A minibinder on the surface of an Alistipes DUF3244 protein

The surface covered by the starting binder on the DUF3244 domain-containing protein from Alistipes sp. consists largely of strands and loops, where acidic side chains lie among nonpolar ones. The binder is a helical protein of 88 residues that meets this surface mainly through its first helix. All structures and effects described here come from computational prediction rather than measurement, and real binding may differ.

Target sequence: MKKLFLFIVVLFLGNAYAQNGQVMHEIVMKHGLNPSFTRPIKPRSVKPVEAYINYDFEEIEVNFNDDLEKVVVVIQDQTGQEVCSYCCDTNSEPVVSLPLPISEGAYTLRVMGETYEGEGVFDL

Starting binder: SREEMERKFRLFRDYYRVFKIIVLQGRRNGDREQAVQQLQQYLEQNAQQMDAEMYQAFQQIIQALAQGDENAAEILARYARNYREANQ

Computed backbone of the complex, before any changes:
């Protein structure tokens, strides 16, 4: 069945006023897994990378709150096979959207660059 | 019609993505006022393509950002999450 546009918009904004439903699911990113890639950065954000499953758009949304230069964004299934890979410059592309995998299972989202390396797990 | 609903859904998704980009750029630059002005300009430039409900939804996002938030992108995410999760 088709979702009503008004319903999607109300759910997104209605969570700000009246609703306790989840529109997006946060993928908690853990960074600093390899100390050789961790550099001191003057903090402007506690979370340099924030990632979400957006069920309405069927996408993984990755937000770069800091400029991390060039990164590779990868989704891996539970066998370690890359399902999706995207290279970007976070200076000019602060938001990246990846297609949500179709198959149920456990996945790992990885963000890898010279100044940042982090990963988060999610289930579908 | 089905084609009209799908067109509106894609249009909303495209506008939402542009809004996020402007918000995150404003957050990085530390210039909330500039981000709010850019969002207003973008919304008005695209108003003819929106129905009233879509326009009002994006206008409410702009108003929330203008009312005192320092980190526009983080504030947008926290704003939605806090009201979704908090029963206050």

Each mutant is compared with the parent sequence, meaning the best design up to that point, and its mutations are carried forward only where stated.

After mutation of lysine 20 to tyrosine and arginine 84 to lysine, the binder is predicted to show a large loss in affinity. In the parent sequence, Lys20 of helix 1 forms a salt bridge with target Glu61 and rests against target Val95, while Arg84 of helix 4 has no lasting contact. The mutant cannot be placed reliably. A bulky, neutral ring may fit poorly beside the carboxylate, although the two mutations are not tested separately.

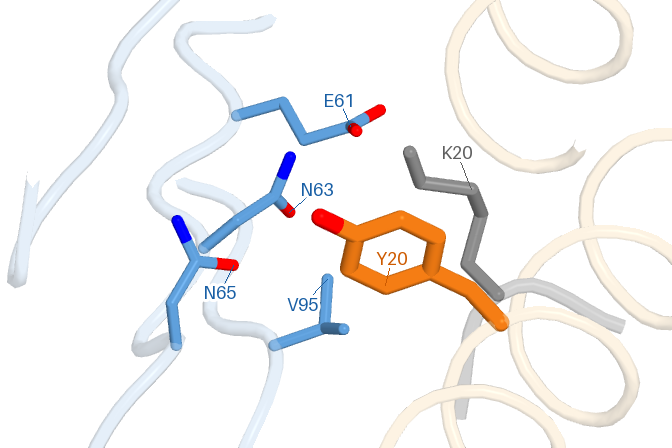
Lysine 20 to tyrosine, overlaid on the parent pose near target Glu61 and Val95, with the old side chain gray, the new one orange and target residues blue. Throughout, dashed lines are the polar contacts of just the one model drawn; only those that persist from model to model count as bonds in the text.

If arginine 27 is changed to glutamate, binding is expected to go down. This helix 1 arginine only grazes target Glu50 and Asn65, yet the mutant has no well-defined position on the target. Repulsion between the new carboxylate and Glu50 is a plausible cause.

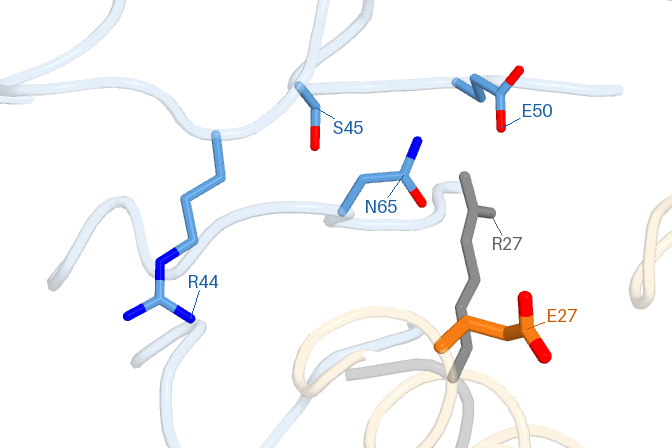
Arginine 27 to glutamate, near target Arg44, Glu50 and Asn65.

Changing lysine 20 to glutamine and asparagine 29 to glutamate should leave predicted binding about the same. Gln20 gives up the contacts with target Glu61 and Val95, and position 29 has no steady partner before or after. The binder adopts a different pose, which may compensate for the missing salt bridge.

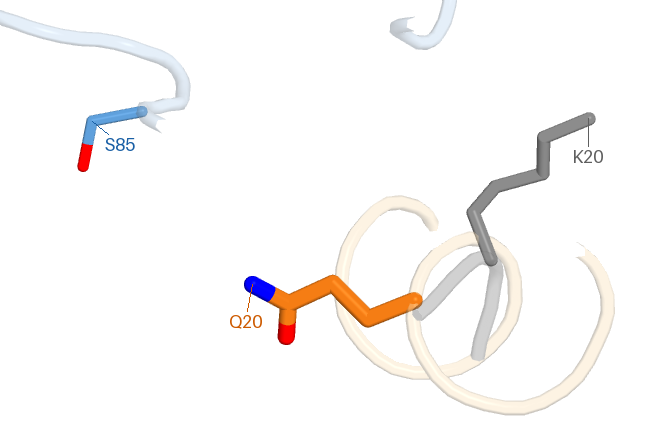
Lysine 20 to glutamine, with the parent binder overlaid on the new pose near target Ser85.

Computed binding strength for the mutant with glutamate 6 to glutamine and tyrosine 16 to asparagine is far lower than for the parent sequence. Glu6 makes no regular contact, whereas Tyr16 lies against target Phe57 and hydrogen-bonds to target Glu61. No dependable pose remains. Position 16 is the likelier cause, since asparagine has neither the aromatic face nor the reach of tyrosine.

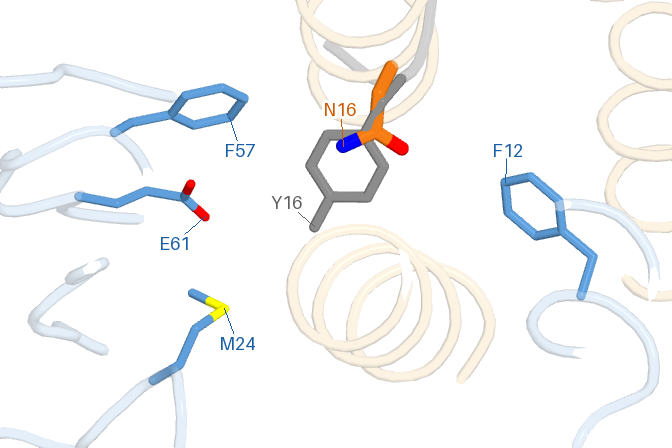
Tyrosine 16 to asparagine, near target Met24, Phe57 and Glu61.

After mutation of phenylalanine 12 to isoleucine and arginine 28 to glutamate, modelled affinity falls steeply. Binder Phe12 originally touches target Phe5, Ile8 and Phe57, and Arg28 hydrogen-bonds to the target backbone at Phe64, Asp66, Thr90 and Asn91. The mutant's placement is uncertain. Glutamate cannot donate those bonds and may be repelled by target Asp66 and Asp67, though the isoleucine could also contribute.

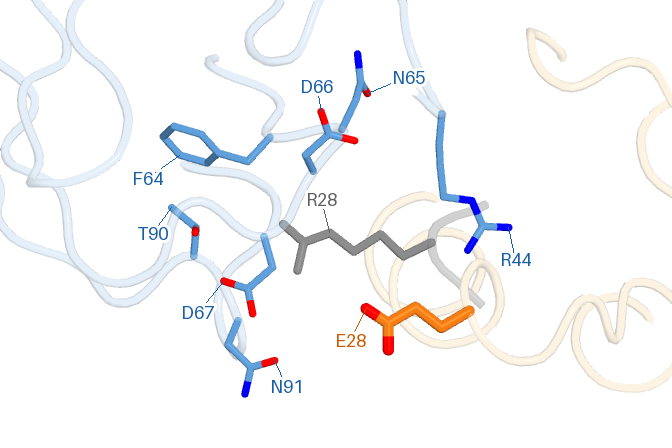
Arginine 28 to glutamate, overlaid on the parent pose near target Phe64, Asp66, Asp67, Thr90 and Asn91.

If leucine 24 is changed to valine, predicted binding goes up sharply. Both side chains contact target Asn63, Pro94 and Val95, but with valine the pose shifts and binder Arg27 gains a salt bridge to target Glu50. The shorter side chain probably lets helix 1 settle more favorably, so that a neighbor benefits. This mutant becomes the parent sequence.

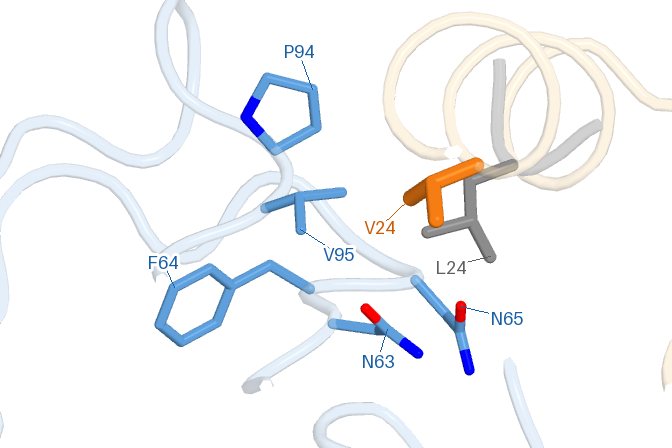
Leucine 24 to valine, near target Asn63, Pro94 and Val95.

Changing phenylalanine 12 to valine and alanine 77 to valine should make modelled binding tighter. Position 12 loses its contact with target Phe57, while position 77 in helix 4 extends from target Val23 alone to Asp56 and Phe57 as well. As the pose shifts, binder Glu74 meets target Met24, and Arg78 reaches target Val23 and the Gly21 backbone, although Lys20 no longer presses against target Glu61 and Val95. Fuller engagement of helix 4 may outweigh the losses, but neither mutation can be credited alone. Both are carried forward.

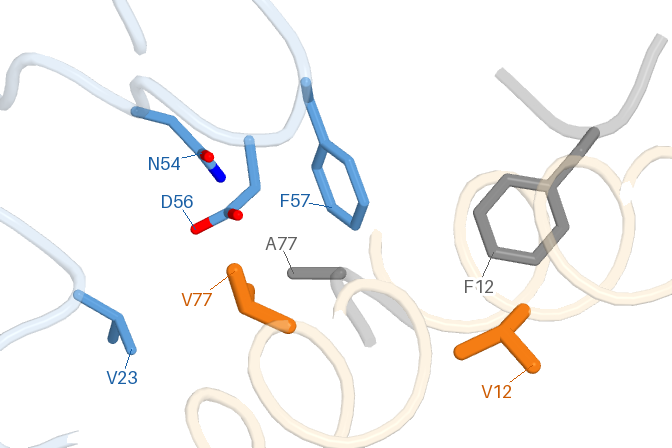
Alanine 77 to valine and phenylalanine 12 to valine, with target Val23, Asp56 and Phe57.

Predicted binding strength for the arginine 78 to asparagine mutant seems level with the parent sequence. Arg78 lies along target Tyr17 and Val23 and hydrogen-bonds to the backbone of target Asn20 and Gly21, whereas Asn78 simply touches Asn20. The contacts do not explain why so little changes, and arginine is retained.

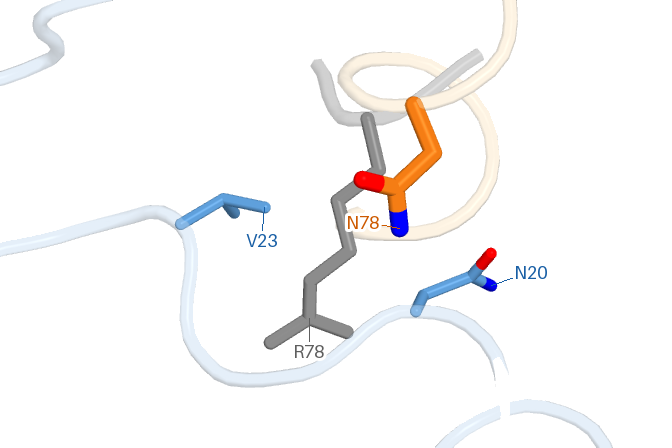
Arginine 78 to asparagine, with the parent binder overlaid on the new pose near target Asn20 and Val23.

After mutation of glutamate 53 to tyrosine, the binder is expected to show a large loss in affinity. Glu53, in helix 3, has no stable target contact in the parent sequence, yet the mutant cannot be positioned with confidence. No direct interaction accounts for this result.

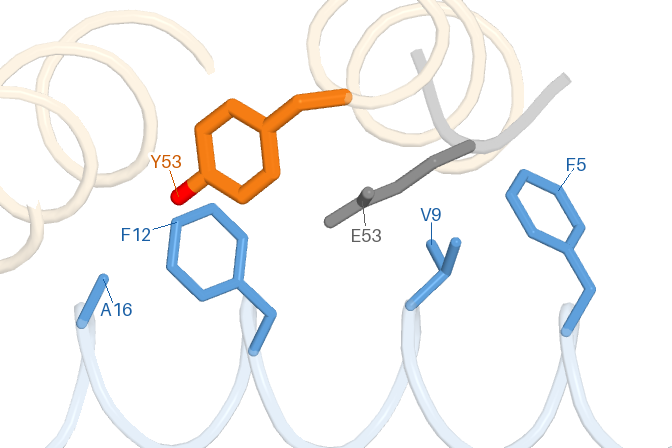
Glutamate 53 to tyrosine, overlaid on the parent pose near target Phe5, Val9 and Phe12.

If glutamate 53 is instead changed to methionine, computed binding again drops sharply. Neither residue holds the target steadily, but the pose shifts, with loss of the packing of Tyr16 against target Glu61 and of Arg28 against target Phe64, and of the hydrogen bond from Arg27 to target Asn65. Taken together, the two substitutions suggest that glutamate supports the binding arrangement indirectly.

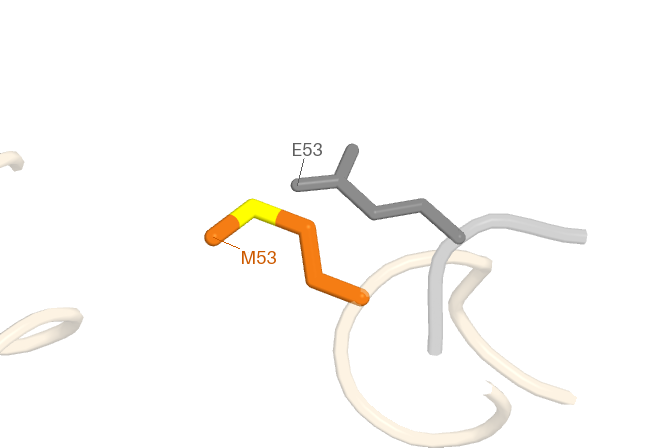
Glutamate 53 to methionine, with the parent binder overlaid on the new pose and no target residue near enough to draw.

Changing asparagine 82 to tyrosine is predicted to make binding tighter. Asn82 of helix 4 only brushes target Gln19, whereas Tyr82 rests against target Tyr17, and binder Arg78 gains a hydrogen bond to that residue's backbone. The larger ring probably supplies a packing surface that the short amide lacks. Tyr82 joins the parent sequence.

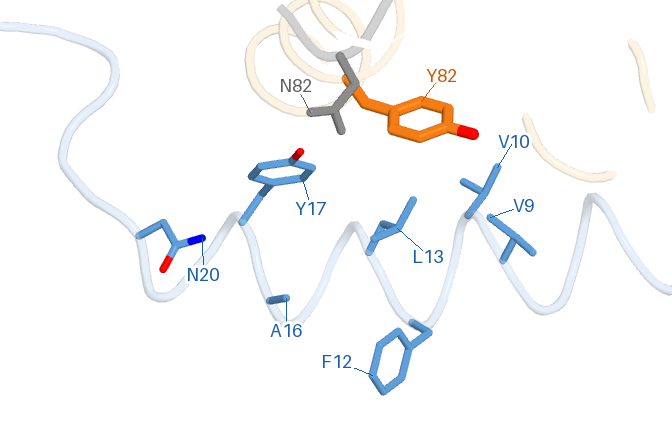
Asparagine 82 to tyrosine, near target Val10, Leu13 and Tyr17.

Modelled binding strength for the arginine 28 to methionine mutant is about level with the parent sequence. Methionine forfeits the backbone hydrogen bonds to target Phe64, Asp66 and Thr90, but still lies against target residues 64 to 67 and Pro94 and adds Asn91. Elsewhere, Tyr82 loses contact with target Tyr17. Packing by a long, flexible side chain apparently can substitute for the polar bonds. Arg28 is retained.

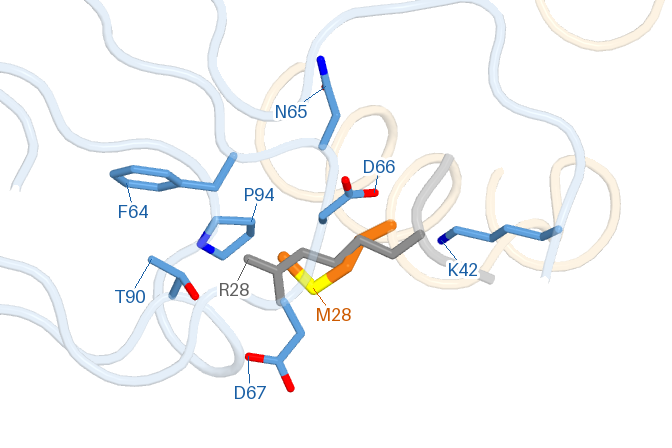
Arginine 28 to methionine, near target Phe64, Asn65, Asp66, Asp67 and Pro94.

After mutation of arginine 17 to histidine and tyrosine 82 to aspartate, predicted affinity is far lower, and no reliable pose emerges. In the parent sequence, binder Arg17 pairs with target Glu59 and Tyr82 contacts target Tyr17. Histidine is shorter and mostly neutral, and aspartate offers no ring, so either mutation or both could be responsible.

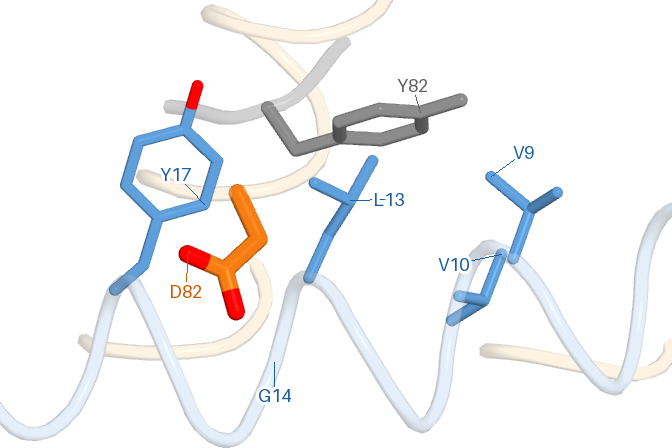
Tyrosine 82 to aspartate, overlaid on the parent pose near target Val10, Leu13 and Tyr17.

If arginine 81 is changed to glycine, binding is expected to go down. Arg81 of helix 4 forms a salt bridge with target Asp56, which glycine scarcely reaches. The pose shifts, and although binder Ile75 now meets target Tyr17, Arg78 loses its hold on target Tyr17 and Gly21. The missing charge pair and the low helix propensity of glycine may both contribute.

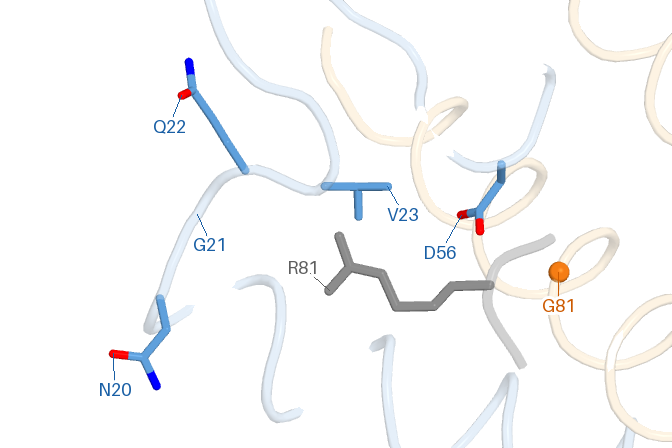
Arginine 81 to glycine, near target Gly21, Val23 and Asp56.

Changing valine 24 to aspartate and arginine 81 to histidine should make computed binding much weaker. Val24 sits against target Asn63, Pro94 and Val95, and Arg81 pairs with target Asp56, but the mutant has no clear placement. Burying a carboxylate against nonpolar groups is probably costly, and histidine is unlikely to sustain the salt bridge. Their separate effects are unknown.

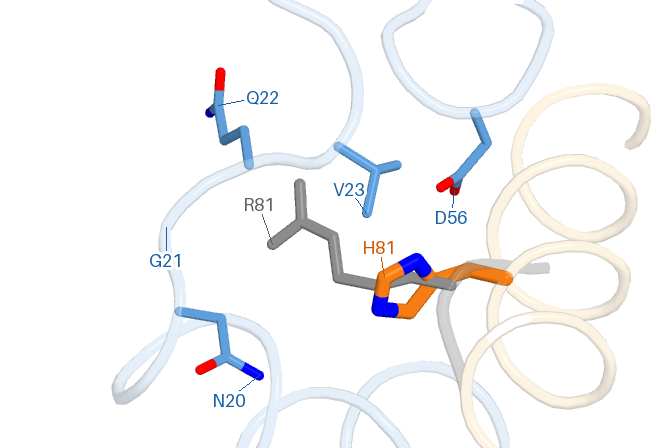
Arginine 81 to histidine, near target Gly21, Val23 and Asp56.

Predicted binding strength for the tyrosine 16 to glycine mutant is far lower than for the parent sequence. Glycine removes both the ring that touches target Phe57 and Glu61 and the hydroxyl that bonds to Glu61, and the pose becomes uncertain. The helix may also be destabilized, but the earlier mutant containing Asn16 is consistent with a need for the tyrosine side chain itself.

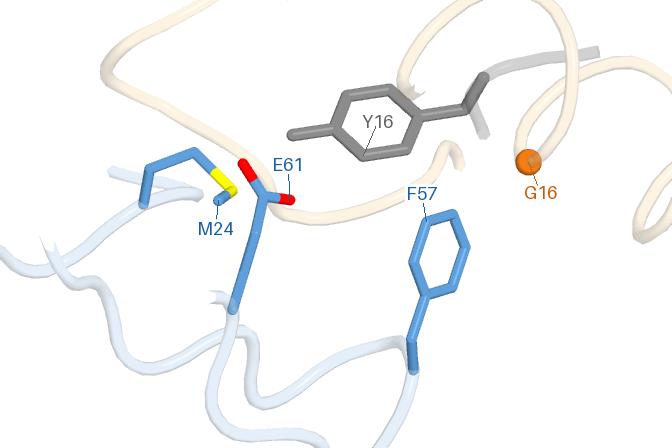
Tyrosine 16 to glycine, overlaid on the parent pose near target Met24, Phe57 and Glu61.

The best design overall combines phenylalanine 12 to valine, leucine 24 to valine, alanine 77 to valine and asparagine 82 to tyrosine. It is predicted to bind far better than the starting binder, and its interface is modelled with confidence.

Final binder: SREEMERKFRLVRDYYRVFKIIVVQGRRNGDREQAVQQLQQYLEQNAQQMDAEMYQAFQQIIQALAQGDENAAEILVRYARYYREANQ

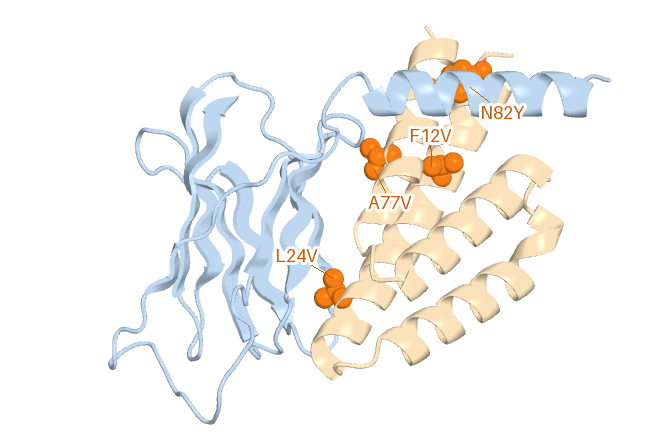
The final complex, with the target pale blue, the binder pale orange and the side chains that differ from the start as orange spheres.

The predictions favor a binder that engages this target with both helix 1 and helix 4. On helix 1, they favor tyrosine at position 16 against target Phe57 and Glu61, and a compact nonpolar residue at 24 against target Pro94 and Val95. Basic residues at 17, 20 and 27 complement target Glu59, Glu61 and Glu50, respectively, although a mutant containing Gln20 holds level in another pose. Position 28 accepts the long side chain of either arginine or methionine.

On helix 4, the predictions favor valine at 77 (tested only together with Val12) against target Val23 and Phe57, arginine at 81 opposite target Asp56, and tyrosine at 82 beside target Tyr17, while position 78 tolerates asparagine. They disfavor glutamate at 27, glycine at 16 or 81, and tyrosine or methionine in place of Glu53, which touches target Val10 in the final complex. Acidic residues at 24, 28 and 82 and tyrosine at 20 also appear best avoided, though that evidence comes only from double mutants.